# Substitutions in a minibinder against a cupin domain-containing protein

The target is a cupin domain-containing protein from Gammaproteobacteria.

Target sequence, possibly one domain of the protein: MALVLNVQNAIIPEHKHEHETATSILKGSLKLTVNNRIVYLHAGDSFIIPSWAVHHAIALEPSEVIDVYTPVREDYVARQNGVIKTYL

Starting minibinder: GPHIIEDKNGNKAFALPLSEMSPKERVERSKEFAEFIKERIKKYKNDPAAQAFYVEQFKLHVQKAIASGDKKFIKVALEKLEEVEKVAASQ

A model of the two together, with the target as the first chain:
Amino acid sequence: MALVLNVQNAIIPEHKHEHETATSILKGSLKLTVNNRIVYLHAGDSFIIPSWAVHHAIALEPSEVIDVYTPVREDYVARQNGVIKTYL
Amino acid sequence: GPHIIEDKNGNKAFALPLSEMSPKERVERSKEFAEFIKERIKKYKNDPAAQAFYVEQFKLHVQKAIASGDKKFIKVALEKLEEVEKVAASQ
């Protein structure tokens, strides 16, 4: 589990990964793109990105999100209660 | 609909923009989400951790339904949770 803090217009670049990912938005809003389809998400909203699905996102305002993964993200294990910050 | 998004390899993302949904849409979305979750659980029939991950996502959806106070949304979400749990138990 990771707490991700995004500044306005922070870009989560297009990528894919093996981990099933569930994201819950605590504050702010995101523009999520999967295969040229766009979804706007706000506080209280969530989404699931299955393994290997290509996606990217942009924070439309300062945002706080919780990500959970399976399998565990070992690169995040030492930061399981840590904070990930994104900047322009 | 705009909430089930397939990538070029057939992988389906599922978005829950509950904040933009009418009460009727939340009920229908609960049914669609349950089907998505059950499909993912069956895909991982020998991976209890992946099954638990997907069951937990539906439980969080039920918690949001309860917090909404919308009785019909709560009822349908709880009914679908039983279905999800039965599929997981049968793996």

All structures and binding outcomes here are computed predictions, and none comes from a measurement.

## The second strand and its adjoining loop

The first step combines A13->L and Q57->A. Binder A13, on the second strand, touches target V34, while binder Q57, on the second helix, rests against target A22 and I48. Given both substitutions, the binder is predicted to bind far worse. The variant cannot be placed reliably on the target. Leucine may crowd a tight spot, or alanine may leave a gap, but the pair cannot separate these effects. Both are dropped.

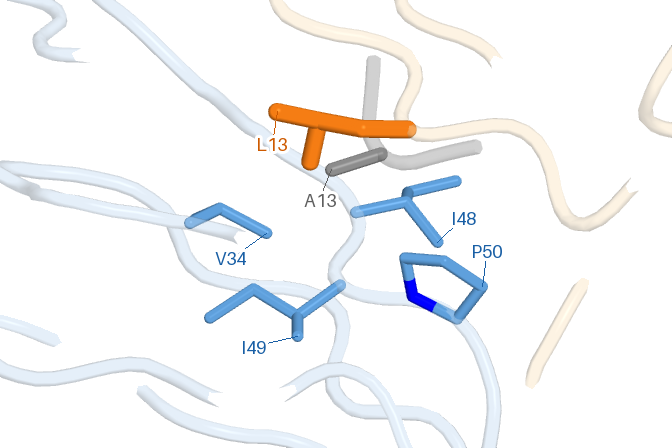
A13->L near target V34, I48, I49 and P50, with the old side chain gray, the new one orange and target residues blue. Only one of the repeated predictions is pictured each time, with dashes for its possible hydrogen bonds; the discussion ignores those that don't recur across predictions.

Next is P17->G, in the loop after that strand, where the proline lies against target V39 and L41. Relative to the best design so far, still the starting one, this is expected to bind far worse. No dependable bound structure emerges. Glycine removes a nonpolar ring and frees a constrained backbone, and either could unsettle the loop.

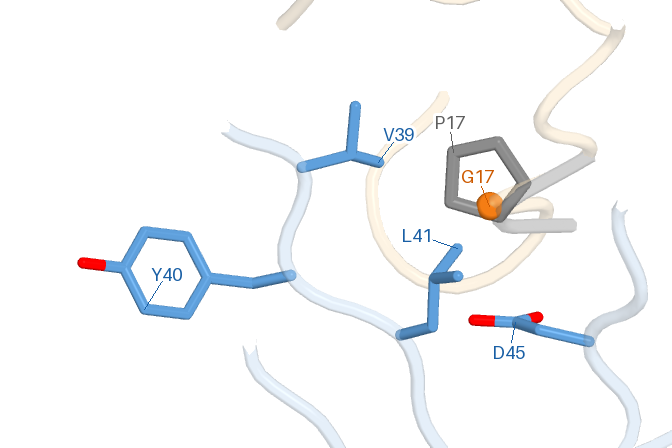
P17->G beside target V39, Y40, L41 and D45.

The third step pairs L16->Y with P17->S. Binder L16 makes a backbone hydrogen bond with the backbone of target S46, next to the proline's contacts with target V39 and L41. Introduced together, they are a large predicted setback, and the binding arrangement is uncertain. Proline loss is a plausible common cause here and in the previous step, though the tyrosine may contribute. L16 and P17 stay.

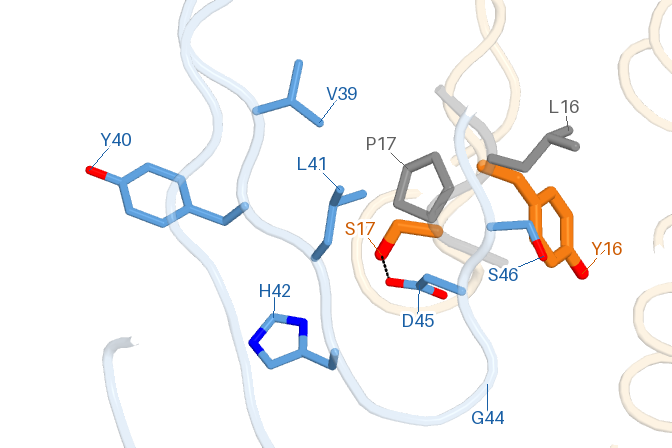
L16->Y and P17->S with target V39, L41, D45 and S46 among the neighbors.

## The helical face and the first strand

Now take K8->M with Y44->A, both in binder loops. K8 only grazes target N35, whereas Y44 leans on target E20 and hydrogen bonds to it. With this pair, the binder is predicted to bind far worse. Its position on the target becomes unclear. Losing the tyrosine's hydrogen bond is the more obvious suspect, but neither substitution is tested alone, and neither is kept.

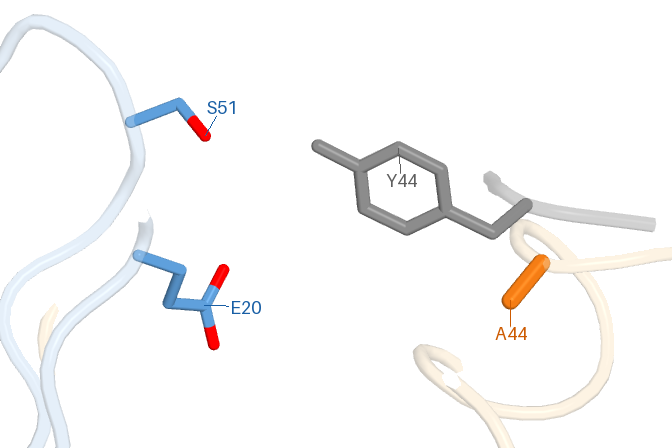
Y44->A next to target E20 and S51.

F53->L changes a ring on the binder's second helix that spans target E20, T21, A22, V68, Y69 and T70. Compared with the best design so far, its computed binding is far worse. There is no trustworthy complex to inspect. Leucine is also hydrophobic, so the likely requirement is the size and flat shape of phenylalanine, which can cover neighboring target strands.

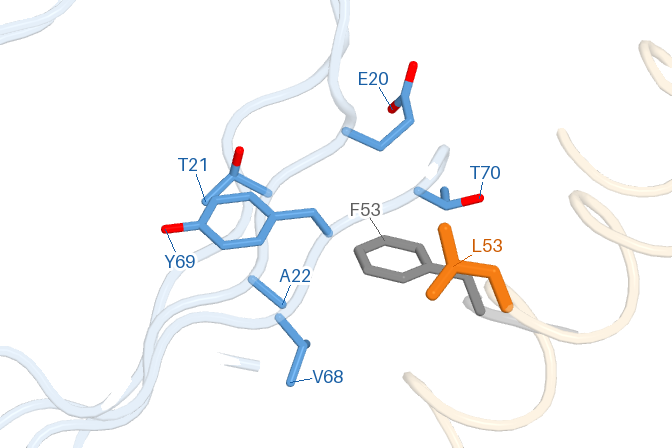
F53->L laid onto the earlier design's pose, facing target E20 to A22 and V68 to T70.

The following step combines S19->K with F53->L. Binder S19 hydrogen bonds to target D45 through both backbone and side chain, and F53 covers the patch just described. In this binder, the pair is expected to be a large setback, again with no reliable placement. F53->L alone already costs a great deal, so we learn only that the lysine does not rescue it.

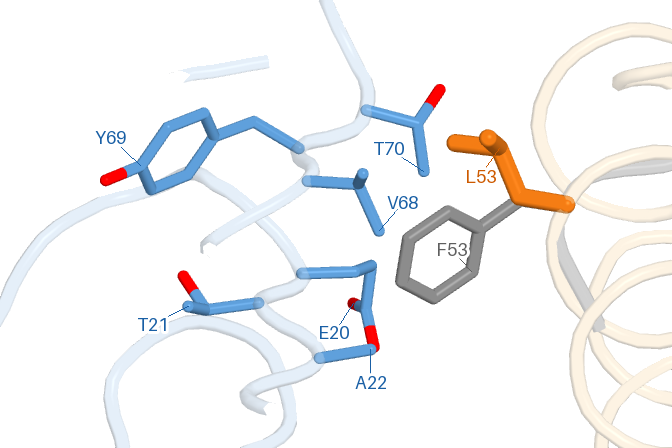
F53->L from this variant, overlaid on the earlier design's pose near target E20 to A22 and V68 to T70.

E6->R reverses a charge on the binder's first strand, at a residue whose backbone hydrogen bonds to target N35. If the binder is given this arginine, it is predicted to bind worse. The modelled complex is uncertain, and the old contact does not explain the loss, since arginine offers the same backbone. E6 stays.

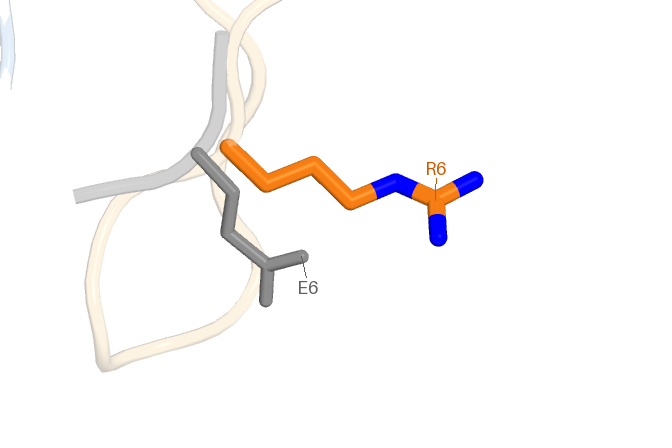
E6->R, with no target residue close enough to be drawn.

R40->F sits on the binder's first helix, where arginine forms a salt bridge with target E20 and touches target P50. Against the best design so far, the variant is expected to bind worse. Its new contacts cannot be read with confidence. Phenylalanine could suit a neighboring proline, but it cannot pair with a carboxylate, so the missing salt bridge is the likely cost.

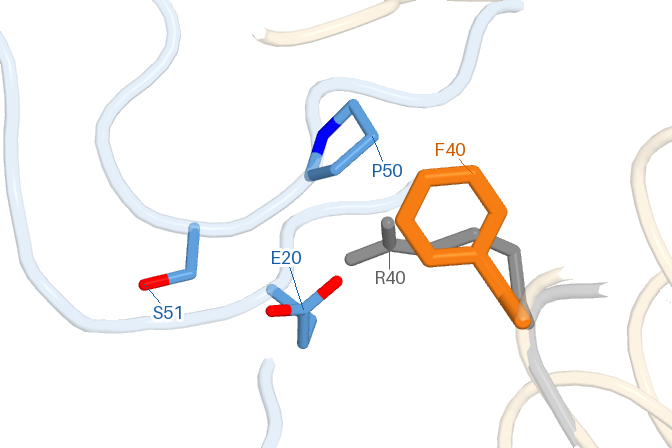
R40->F near target E20, P50 and S51.

## Around target D45, I48 and E20

L18->A shortens a binder loop residue whose backbone hydrogen bonds to target D45. Introduced into the still unchanged starting design, it is a large predicted setback, with no clear bound arrangement. Alanine could make the same hydrogen bond, so that contact is no explanation. Perhaps the leucine side chain holds the loop in shape.

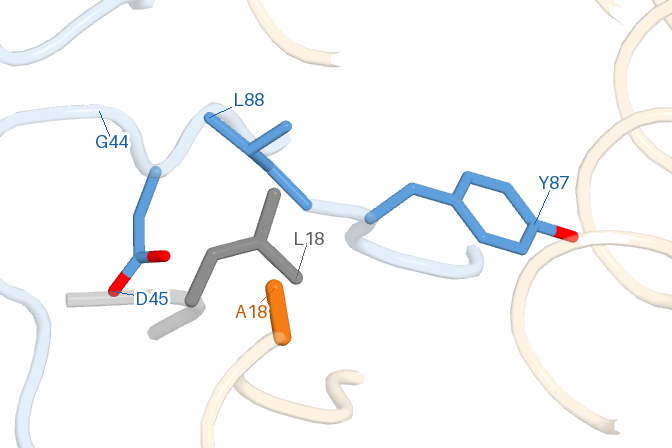
L18->A with target G44, D45, Y87 and L88.

F36->Y adds a hydroxyl to a ring on the binder's first helix that contacts target I48 and P50. With this substitution, the binder is predicted to bind far better, and Y36 is carried forward. The tyrosine keeps target I48 but leaves P50. Elsewhere, binder D7 gains a hydrogen bond to the backbone of target V54, while binder A13, P17 and E20 lose their packing against target V34, L41 and H42, respectively. The hydroxyl has no evident partner on the target, so the gain may come from a shift in how the binder sits.

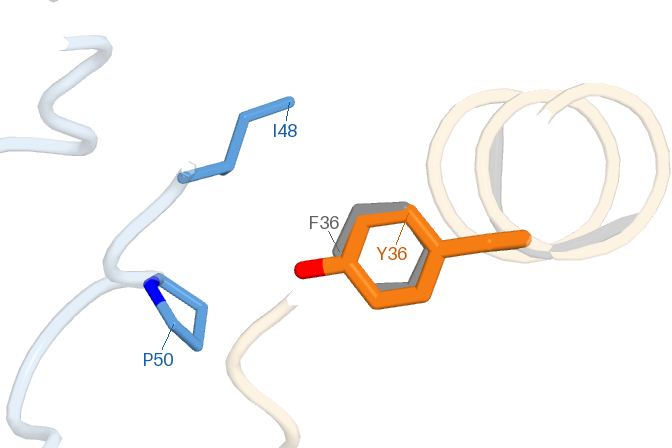
F36->Y beside target I48 and P50.

The next step makes E20->R and A50->K. The binder's own E20, in a loop, hydrogen bonds to target H42, and its A50, on the second helix, just brushes target T70. Relative to the Y36 design, this is expected to bind better, and both substitutions are kept. Binder R20 retains the hydrogen bond and also lies against target H42. Binder K50 reaches target E20 and forms a salt bridge. Another positive charge by that carboxylate is a sensible explanation, but the credit cannot be divided between the two.

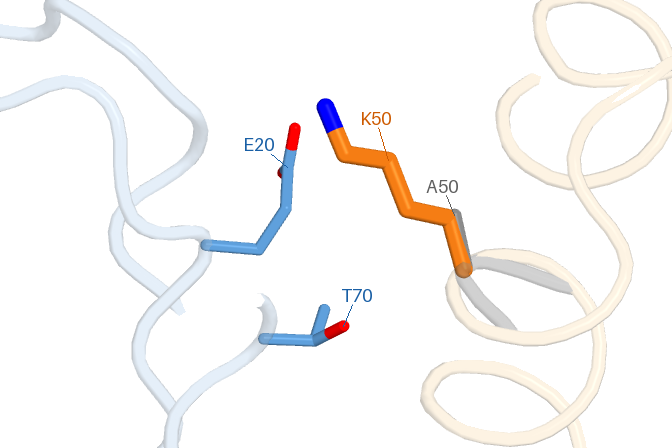
A50->K with target E20 and T70.

## The binder's strands

I5->M alters a residue on the first strand that touches target V34 and R37. In this binder it is a predicted improvement, and M5 joins Y36, R20 and K50. Methionine keeps those neighbors and extends to target L32, T33, I38 and V39. Binder K8 also settles against target N35, and binder A13 against target I49. A longer, unbranched side chain can probably follow this largely nonpolar surface where isoleucine falls short.

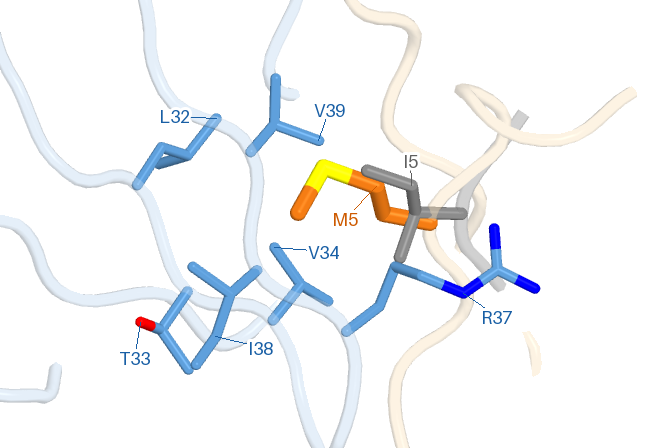
I5->M against target L32 to V34 and R37 to V39.

F14->L is on the binder's second strand, at a residue paired backbone to backbone with target I48. Given leucine here, the binder is predicted to bind worse, so F14 stays. The hydrogen bond survives and binder P17 regains target L41, but binder M5 loses target T33 and I38, and binder A13 loses target I49. The ring may help position the strands, which would make it matter even though its direct contact is through the backbone.

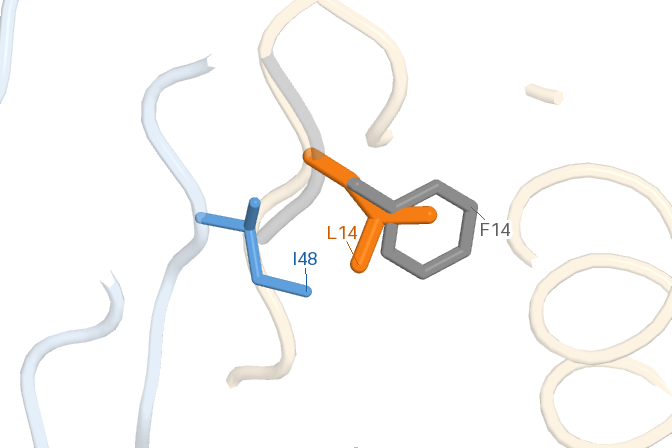
F14->L next to target I48.

M5->V puts a short, branched side chain where methionine spreads over target L32 to V34 and R37 to V39. Compared with the best design so far, it is expected to bind worse. Valine reaches only target V34 and R37, as isoleucine did. Binder P2 loses its backbone hydrogen bond to target R37, and the contacts that binder K8 and A13 gained with methionine disappear. This supports reach as the useful property, and M5 stays.

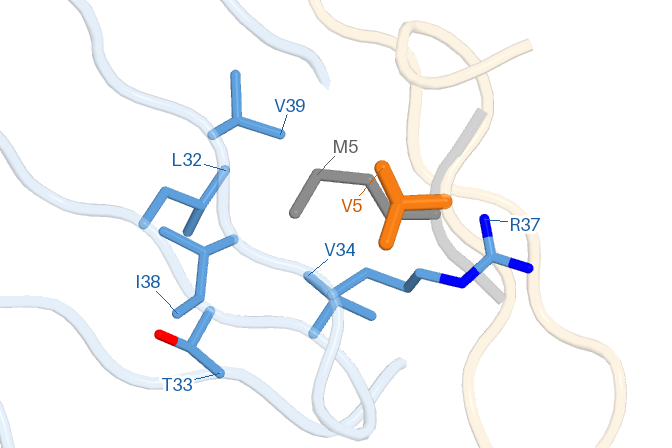
M5->V facing target L32 to V34 and R37 to V39.

## The second helix and the strand contacts

Y54->T replaces a residue on the binder's second helix that hydrogen bonds to target E20 and rests on both it and target I48. Introduced here, it is a predicted setback. Threonine hardly reaches target E20. Binder K50 also leaves that glutamate, giving up its salt bridge and hydrogen bonding instead to target S51. Having a hydroxyl seems insufficient without a ring to carry it into place, and Y54 is retained.

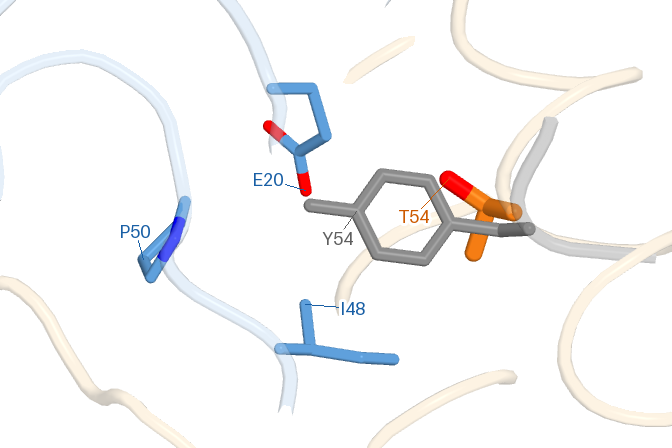
Y54->T near target E20, I48 and P50.

Another step combines M5->I with S19->G. Binder M5 covers the surface around target V34 and V39, and S19 hydrogen bonds to target D45. With both substitutions, the binder is predicted to bind far worse, and neither is kept. Isoleucine touches only target V34, R37 and V39, and glycine keeps only the backbone bond to target D45. Binder P2 trades its hydrogen bond to target R37 for packing, K8 loses target N35, and P17 regains target L41. Methionine's earlier advantage suggests that position 5 explains part of the drop. The missing serine hydroxyl or a looser loop may add to it.

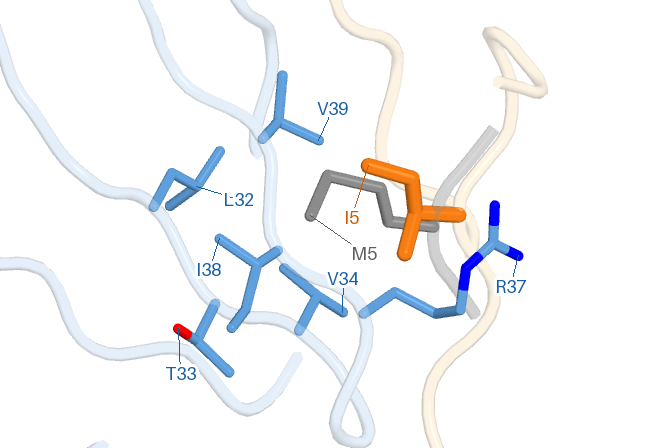
M5->I alongside target L32 to V34 and R37 to V39.

F53->Q puts a polar amide in place of the binder ring lying across target E20 to A22 and V68 to T70. Relative to the best design so far, this is expected to bind worse. Glutamine contacts only target T70, and binder K50 loses its salt bridge to target E20. As with leucine, the likely problem is the loss of a broad aromatic face, so F53 stays.

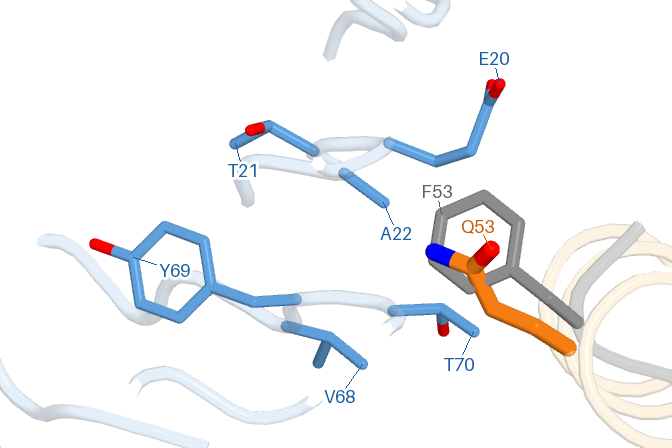
F53->Q by target E20 to A22 and V68 to T70.

N11->L changes a residue on the binder's second strand that hydrogen bonds to the backbone of target W52 and touches target A53. In this binder, it is predicted to be neutral. Leucine gives up the hydrogen bond and lies against both residues, so added nonpolar contact may roughly repay the polar loss. The substitution is not carried forward.

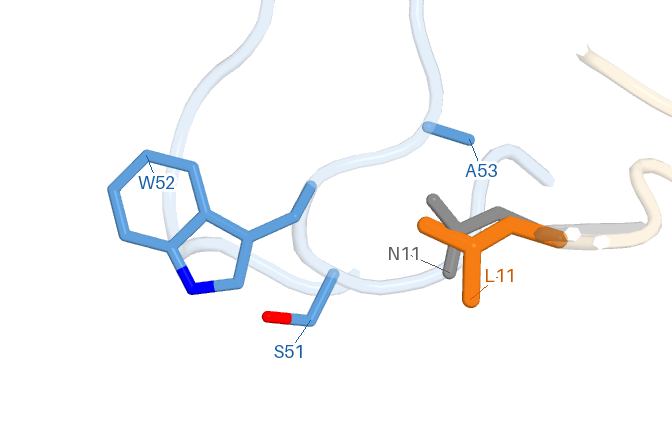
N11->L near target S51, W52 and A53.

## The whole interface

The best design overall carries I5->M, E20->R, F36->Y and A50->K. It is predicted to bind far better than the start, and its interface is modelled with confidence.

Final sequence: GPHIMEDKNGNKAFALPLSRMSPKERVERSKEFAEYIKERIKKYKNDPAKQAFYVEQFKLHVQKAIASGDKKFIKVALEKLEEVEKVAASQ

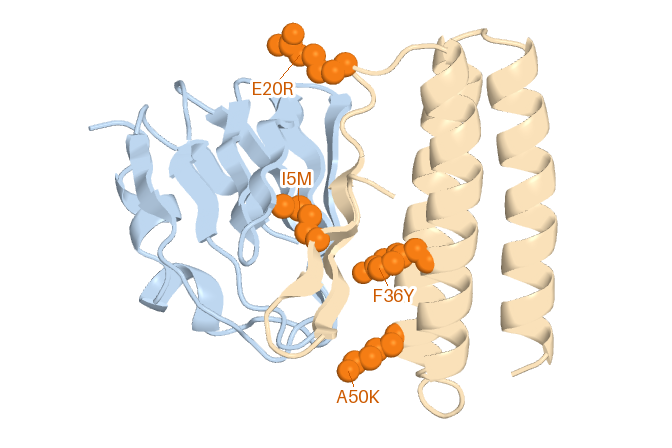
The final complex, with the target pale blue, the binder pale orange and side chains that differ from the start as orange spheres.

The predictions favor a binder that pairs a strand with target S46 and I48 through the backbones of L16 and F14, then holds target D45 with the following loop. Side chains seem to matter here even when the contact is through the backbone, so keep binder F14, P17 and L18, and probably S19. On the first strand, the predictions favor long, flexible methionine at position 5 over isoleucine or valine, and glutamate over arginine at position 6. Binder position 11 tolerates either asparagine or leucine.

On the helices, the predictions favor aromatic side chains: binder Y36 and Y54 against target I48, and F53 across the patch between target A22 and V68. Target E20 is best surrounded by positive charges and hydrogen bond donors, supplied by binder R40, Y44, K50 and Y54, although Y44 and K50 are changed only alongside other substitutions. The changes to avoid are replacing those rings with smaller side chains, removing the loop's proline and taking polar partners away from target E20.